# Substitutions in a nanobody designed against a Meiothermus Rieske domain

The site on this target, a Rieske domain-containing protein from an unclassified Meiothermus, posed a problem of mixed chemistry. Its short strands present leucine and valine side chains, while the surrounding loops carry histidines, serines, a tyrosine and a glutamate. A binder has to cover the nonpolar groups without burying polar or charged ones away from both water and a bonding partner.

Target sequence: MKRRLLLKGLLGLWAGPGAAQQPRVRVAAVSQFPEVGSYVNFSYLNRPATVIRVAKPPHITPQYLQAGPDVYLSGYLRECPHNGCEVRFHPSASTLLVCYCHGSLFRRADGRLEAGVAGEDLPGLRLELEGEDVVVVGLANPA

Starting nanobody (VHH, 113 residues): QVQLQESGGGLVQPGGSLRLSCAASGTISSDSVMGWYRQAPGKERELVASIIGPDLRIYAESVEGRFTISRDNVKNTLYLQMNSLKPEDTAMYYCRDFDTESWGQGTQVTVSS

Structure prediction before any mutation:
Amino acid sequence: MKRRLLLKGLLGLWAGPGAAQQPRVRVAAVSQFPEVGSYVNFSYLNRPATVIRVAKPPHITPQYLQAGPDVYLSGYLRECPHNGCEVRFHPSASTLLVCYCHGSLFRRADGRLEAGVAGEDLPGLRLELEGEDVVVVGLANPA
Amino acid sequence: QVQLQESGGGLVQPGGSLRLSCAASGTISSDSVMGWYRQAPGKERELVASIIGPDLRIYAESVEGRFTISRDNVKNTLYLQMNSLKPEDTAMYYCRDFDTESWGQGTQVTVSS
């Protein structure tokens, strides 16, 4: 006689029909990122998102899209992992993204939690270059 | 290039107050991002309070209502006023300038009954 074990984790591991597909969304032309600190805000999966031109990283990893000789891009969902509050750009926080709900601070350069109660880094985006266009192709850091 | 020096720590009884200072060697802009962190023995360093530009101040839940961050751009000094201190506030306190990623040396706060 088979025992049925209902594990919440097992149900959470089964990807439903919508969860297995991640749409491709055109963000902007590379020319819309003329300097380090340039960014484009958009929606991905009906969630706030951004792509930022960052300084050359100390190590080139799949997190970054190199879209030109000195052009490095990184993308994030702008949702605080703590409670889903929108994470925003602030003029006085030129190297950070700021969650106004409880004060979590995230690095623009790599999305890492710099400070605050979030407990996790910002969810990353997977980027590709299609011709001269930056395209989001999925989430980089699954929950 | 900003060098930071914390001071004002010490031994205090529960319910007491301390004011920490962080002197900067360079000019602190009213538009900069700075903060106070703390690290208790065996724990990771955690953000306690941050000041973002002239008006935005953000606090950890554990200190909200008891601690106040401020800065004096004439004196190039960041402050942390700590009131109603509890034993769980015992830690080494550090000042940070987020724009230069500079840290201070730390100042010890000990709250003991």
């Amino acid at each position: 006689m088979k025992r049925r074990l209902l594990l919440k984790g097992l149900l959470g591991l089964w990807a439903g029909p919508g969860a297995a597909q991640q749409p491709r969304v055109r963000v902007a032309a590379v020319s819309q990122f003329p300097e380090v600190g340039s960014y484009v805000n958009f929606s991905y999966l009906n969630r706030p998102a951004t792509v930022i031109r960052v300084a050359k990283p100390p190590h080139i990893t799949p997190q970054y899209l190199q879209a030109g000789p000195d052009v490095y891009l990184s993308g994030y969902l702008r949702e605080c992992p703590h409670n889903g509050c929108e994470v925003r750009f602030h003029p006085s926080a030129s190297t950070l993204l700021v969650c106004y709900c409880h004060g979590s601070l995230f690095r623009r350069a790599d999305g890492r939690l710099e400070a605050g109660v979030a407990g996790e880094d910002l969810p990353g985006l997977r980027l590709e270059l299609e011709g001269e266009d930056v395209v989001v192709v999925g989430l980089a850091n699954p929950a | 290039q900003v060098q930071l020096q914390e001071s004002g720590g010490g031994l205090v009884q529960p319910g007491g107050s301390l004011r920490l200072s962080c002197a900067a060697s360079g000019t602190i802009s009213s538009d900069s991002v700075m903060g106070w962190y703390r690290q208790a023995p065996g724990k990771e360093r955690e953000l306690v309070a941050s000041i973002i530009g002239p008006d935005l101040r953000i606090y950890a839940e554990s200190v909200e209502g008891r601690f106040t961050i401020s800065r004096d751009n004439v004196k190039n000094t960041l402050y942390l006023q700590m009131n109603s201190l509890k034993p769980e506030d015992t830690a080494m306190y550090y000042c940070r300038d987020f724009d230069t990623e500079s840290w201070g040396q730390g100042t010890q706060v000990t709250v003991s009954s």

Every structure and every effect on binding described here was a computed prediction, and none was measured. Residues are numbered sequentially along each chain, not by an antibody scheme. The starting design had no reliably predicted position on the target. Each trial was made from the best design so far and compared with it.

Trial 1. The substitution I52M, in the binder's CDR2, was predicted to weaken binding. It exchanged a branched hydrophobic side chain for a longer, more flexible one. Neither version could be placed reliably on the target, so no contact explained the difference, and I52 was kept.

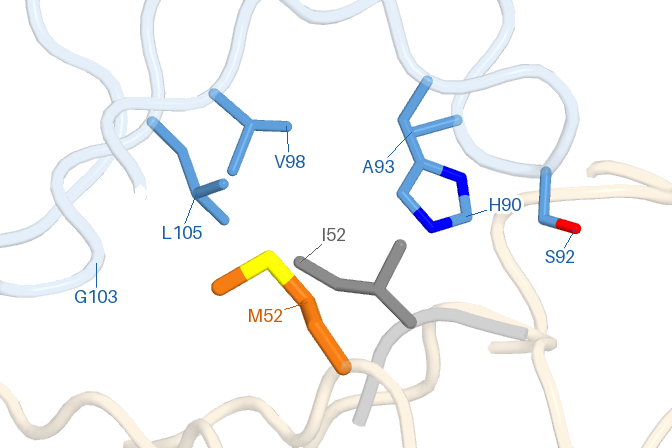
Close-up of I52M, with the old side chain in gray, the new one in orange, and target residues H90, S92, A93, V98, G103 and L105 in blue. In every panel, a dashed line is a polar contact in that particular model; a bond that most other predictions lack is treated as absent in the text.

Trial 2. V33T in CDR1 and P54H in CDR2 together left predicted binding about the same. The first replaced a methyl group with a hydroxyl, and the second replaced a rigid proline with a polar aromatic residue. The binder's placement remained uncertain, so the result said little about either position. Neither substitution was carried forward.

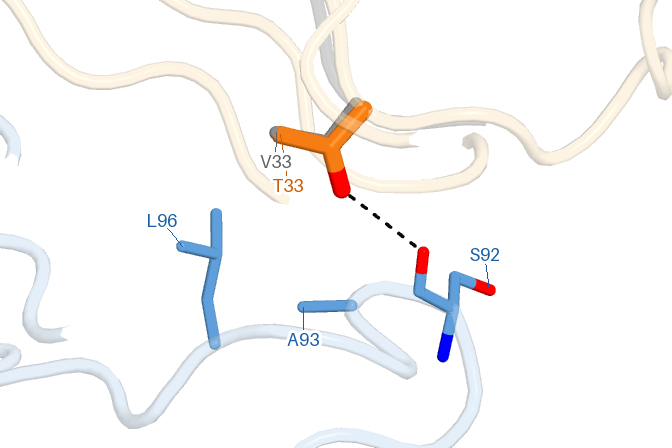
V33T is shown with target residues S92, A93 and L96.

Trial 3. For G53Y, in CDR2, the predicted effect was negative. Tyrosine adds a large ring and restricts a backbone that glycine leaves flexible. Either change might have mattered, but there was no dependable model of the complex in which to judge them. G53 was retained.

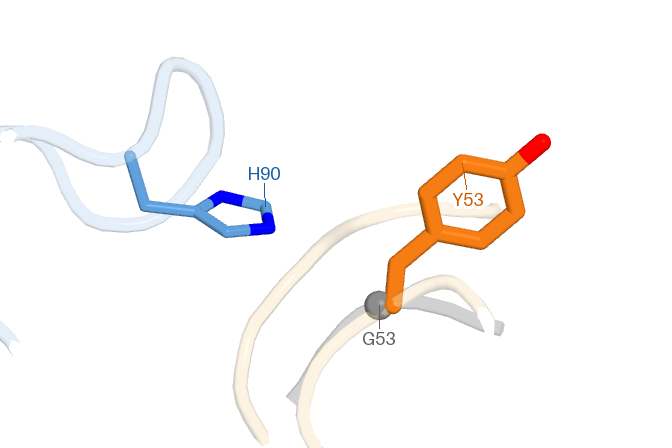
G53Y is shown with target H90, with the old binder laid onto the new pose.

Trial 4. Y59N, in CDR2, had an essentially neutral predicted effect. Trading the aromatic ring for a small amide left the binding orientation unresolved, and the starting sequence remained the best design so far.

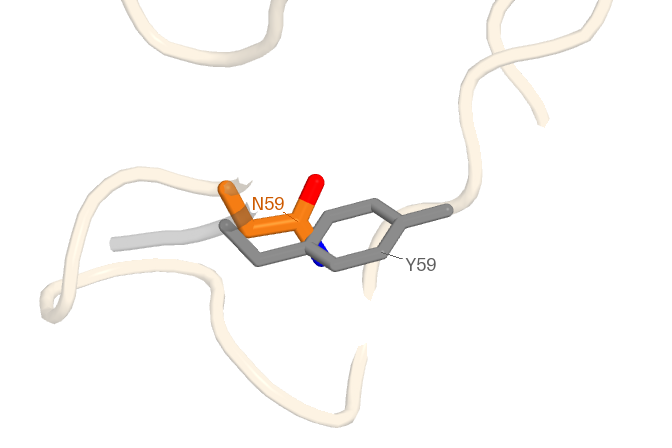
Close-up of Y59N, with no target residue near enough to be drawn.

Trial 5. With L56Q in CDR2 and R96H in CDR3, predicted binding was weaker. One substitution made a hydrophobic side chain polar, and the other replaced a long, positively charged side chain with a shorter, mostly neutral one. No trustworthy contacts were available, and the loss could not be assigned to either alone. Both were discarded.

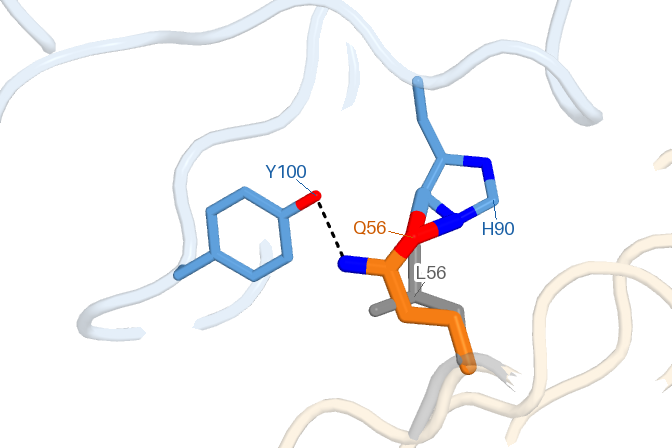
L56Q is shown with target H90 and Y100, with the old binder superimposed on the new pose.

Trial 6. G53L, in CDR2, was predicted to weaken binding. The complex was again poorly defined. Since an aliphatic side chain had now fared like an aromatic one, the position appeared to favor the small size or backbone freedom of glycine, which was kept.

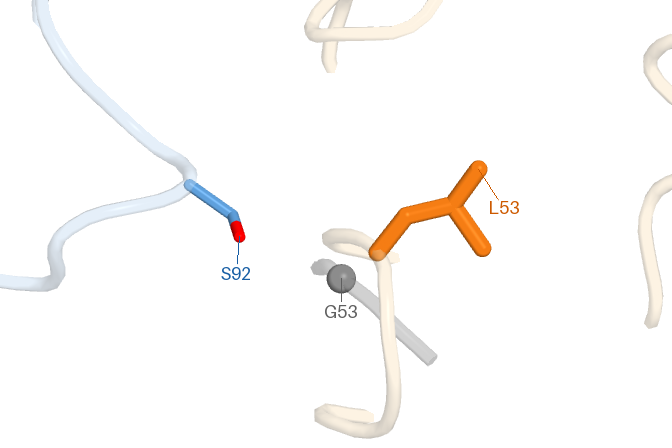
Close-up of G53L with target S92.

Trial 7. The predicted effect of I52T, in CDR2, was negative. Threonine branches close to the backbone as isoleucine does, but it is smaller and polar, which suggested that branching alone was insufficient. The binder still had no settled placement to support that reading, and the starting design stood.

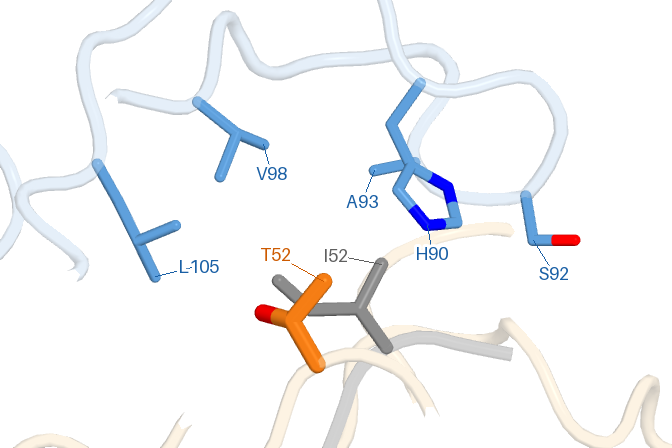
I52T is shown with target H90, S92, A93, V98 and L105.

Trial 8. With I58F, in CDR2, predicted binding was far stronger. The nanobody now took up a well-defined position, in which its F58 lay against target V98, Y100, H102 and G103. A phenyl ring plausibly suited this patch because it offers a broad, flat face to aromatic neighbors, and because a glycine in the target lets a ring approach the backbone closely. The I58F variant became the best design so far.

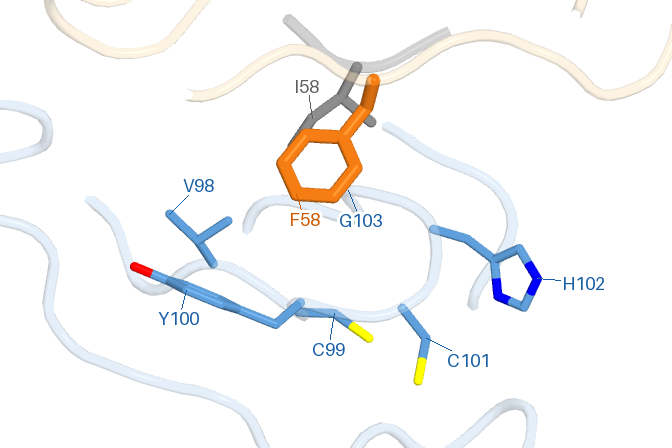
I58F is shown with the target segment from V98 to G103.

Trial 9. I52L, in CDR2, made predicted binding far weaker. The binder's I52 had rested against target H90 and V98, whereas the leucine variant could no longer be placed with confidence. Leucine has the same size as isoleucine and differs only in where it branches. Taken with the methionine and threonine results, this suggested that the position needed both the shape and the nonpolar character of isoleucine. I52 was retained.

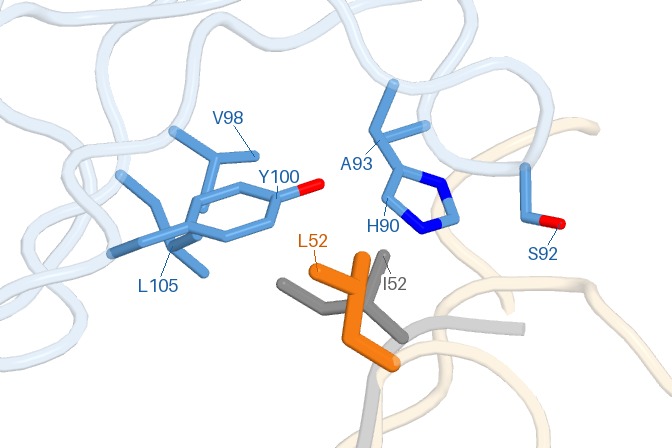
Close-up of I52L with target H90, S92, A93, V98, Y100 and L105.

Trial 10. I28K in CDR1 and T100S in CDR3 were together predicted to strengthen binding. Neither binder position touched the target consistently before or after the change, so the contacts did not explain the gain, and neither substitution could be credited separately. Both were carried forward with I58F in the best design so far.

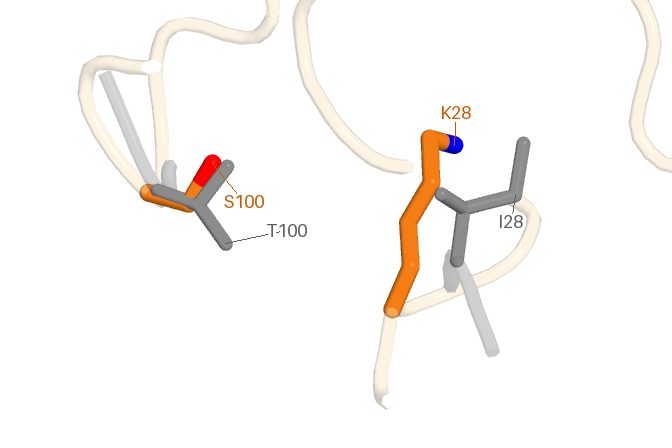
I28K and T100S are shown, with no target residue close enough to be drawn.

Trial 11. E101Q, in CDR3, left predicted binding essentially unchanged. It removed a negative charge from a binder position that made no persistent contact with the target in either form. Nearby, binder F98 lost its packing against target L96, which hinted that this particular contact was not essential. The substitution was not adopted.

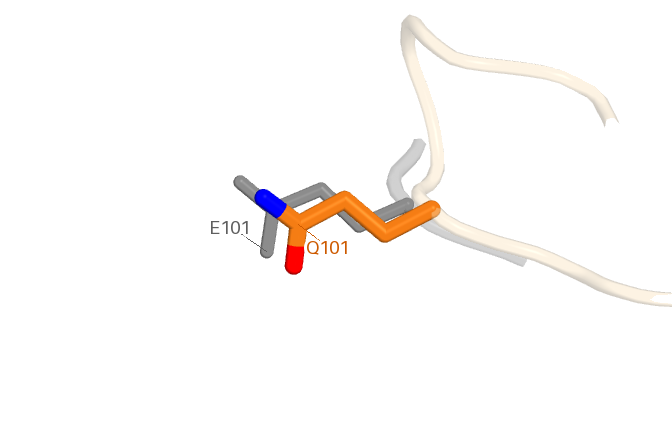
Close-up of E101Q, which has no target residue within drawing range.

Trial 12. When F58L in CDR2 was combined with F98L in CDR3, the modelled interface deteriorated. Binder F58 had covered target V98, Y100, H102 and G103, of which leucine reached only Y100 and G103. Binder F98 had packed against target L96, L105, E114 and A115, whereas its replacement only grazed L96, L105 and E114. New packing of binder Y37 against target A115, and of binder I52 against target S92, did not compensate. The smaller side chains probably covered their patches less well, although the cost could not be divided between them. Both phenylalanines were kept.

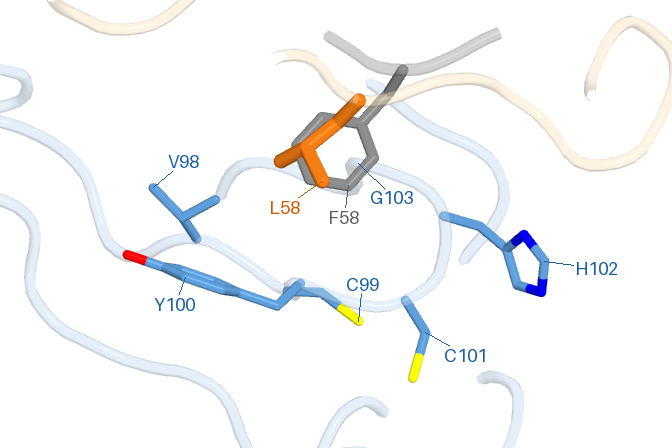
F58L is shown with target V98, C99, Y100, C101, H102 and G103.

Trial 13. D55E and F58L, both in CDR2, had a negative predicted effect. Binder D55 had formed a hydrogen bond to target H90, and the longer glutamate preserved it. Leucine at binder position 58 again kept target Y100 and G103 but lost V98 and H102, and the same additional contacts appeared at binder Y37 and I52. The missing ring, shared with trial 12, was the likelier cause, but D55E was not tested alone and could not be assumed harmless. Neither substitution was retained.

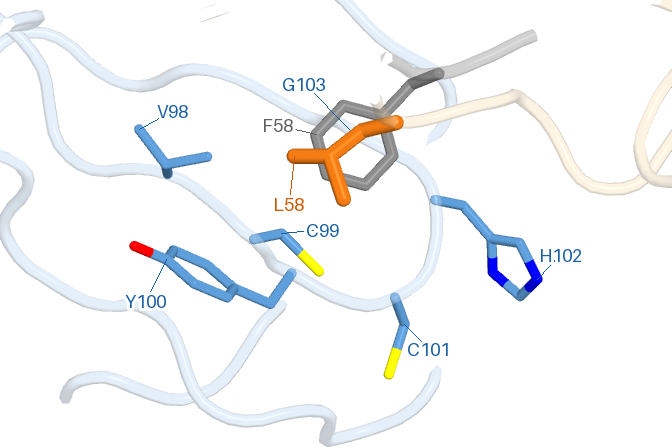
Close-up of F58L with the target segment from V98 to G103.

Trial 14. F58S, in CDR2, was predicted to weaken binding greatly. Where the ring had lain against target V98, Y100, H102 and G103, serine made only glancing contact with H102 and G103. This single substitution isolated the importance of binder position 58. Alongside the isoleucine and leucine variants, it suggested that the patch favored a large aromatic surface over either an aliphatic or a small polar one. F58 stayed.

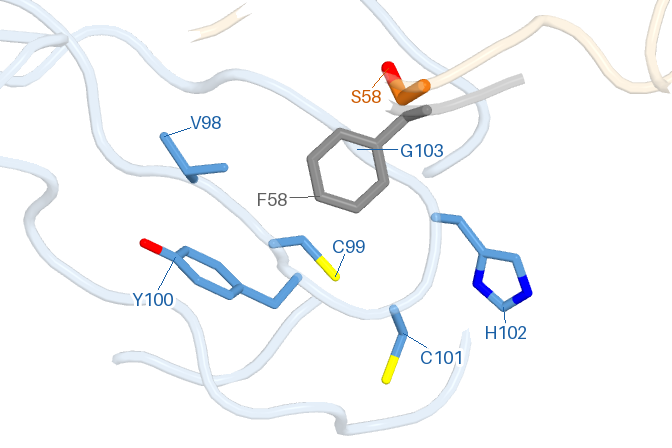
F58S is shown with target residues V98 through G103.

Trial 15. With G53N, in CDR2, the modelled interface deteriorated sharply. Binder G53 had only brushed target H90 and S92. The asparagine variant gained a backbone hydrogen bond to target S92, and binder I52 also packed against that serine, but binder L56 lost its packing against target H90. As tyrosine and leucine had also been unfavorable here, a side chain probably disturbed the fit of the loop by more than a new hydrogen bond could repay. Glycine was kept.

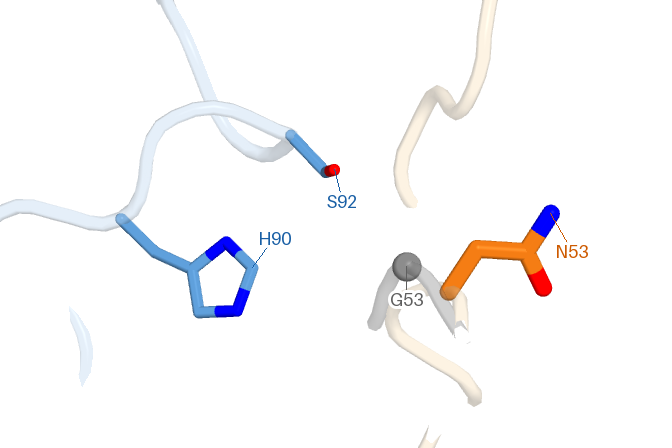
Close-up of G53N with target H90 and S92.

Trial 16. Predicted binding was weaker with F98M, in CDR3. Of the target residues beneath the ring, methionine still met L105 and A115 but no longer packed against L96 or E114. Binder E101 also came close to target E114, bringing two negative charges together. Reduced coverage and repulsion may both have contributed, since losing the contact with target L96 alone had made little difference in trial 11. Binder F98 was retained.

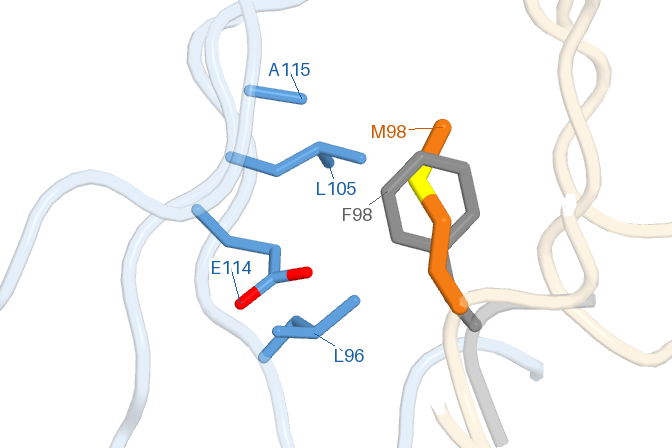
F98M is shown with target L96, L105, E114 and A115.

Trial 17. With S32I, in CDR1, the modelled interface improved. Binder S32 had made no lasting contact with the target, whereas the backbone of I32 formed a hydrogen bond with the backbone of target S92. The neighboring binder residue, D31, gained packing against target S92 and A93 and a hydrogen bond to the backbone of target S94. Meanwhile, binder F58 lost its packing against target V98, as did binder F98 against target L96. Because the new contacts came from the main chain and a neighbor, isoleucine probably acted indirectly, by settling CDR1 against the target loop. The substitution was carried forward.

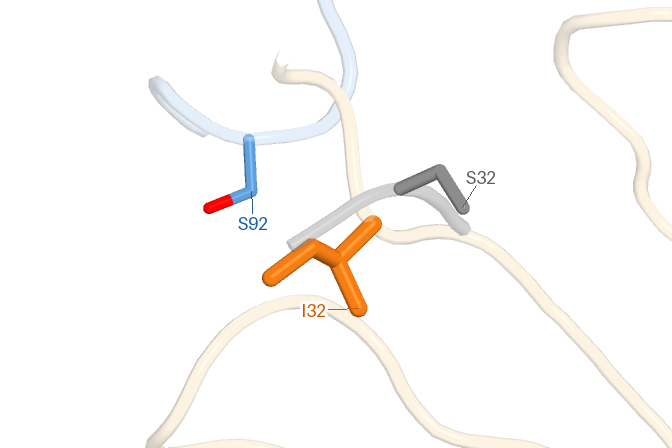
Close-up of S32I with target S92.

The best design overall came from trial 17 and carried I28K, S32I, I58F and T100S. Its predicted binding was far stronger than that of the starting design, and its interface was modelled with confidence.

Final sequence: QVQLQESGGGLVQPGGSLRLSCAASGTKSSDIVMGWYRQAPGKERELVASIIGPDLRFYAESVEGRFTISRDNVKNTLYLQMNSLKPEDTAMYYCRDFDSESWGQGTQVTVSS

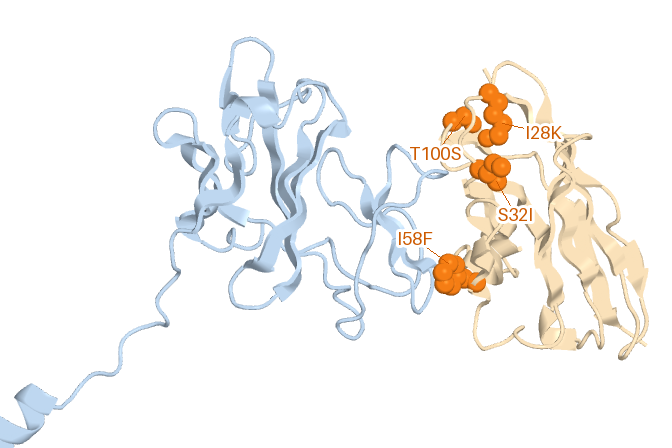
The whole final complex is shown with the target in pale blue, the binder in pale orange, and the side chains that differ from the start as orange spheres.

Taken together, the predictions favored a binder with an aromatic ring on each of two patches of this target. Binder F58, which gave the largest predicted gain, lay against target Y100, C101, H102 and G103 in the final model, while binder F98 covered target L105, E114 and A115. At binder position 52, which packed against target H90, V98 and L105, isoleucine was preferred to every alternative tried, as was glycine at position 53.

Along the target loop from S92 to S94, the predictions favored hydrogen bonding from CDR1. Binder I32 paired its backbone with that of target S92, and binder D31 lay along the loop and bonded to both the backbone and the side chain of target S94. Further nonpolar contact came from binder V33, against target A93, L96 and L105, and from binder L56, against target H90 and Y100. Binder D55 supplied a hydrogen bond to target H90, and binder R96 formed a salt bridge with target E114. The side chains at binder positions 31, 33, 55, 56 and 96 suited their partners chemically, but none was varied alone, so their individual value remained uncertain. Binder K28 and S100 were favored as a pair, for no reason evident in the contacts.

The predictions argued against replacing either phenylalanine with a smaller or nonaromatic residue, treating leucine as interchangeable with isoleucine at binder position 52, or adding a side chain at position 53, even for an extra hydrogen bond. More tentatively, they also disfavored bringing an acidic side chain close to target E114.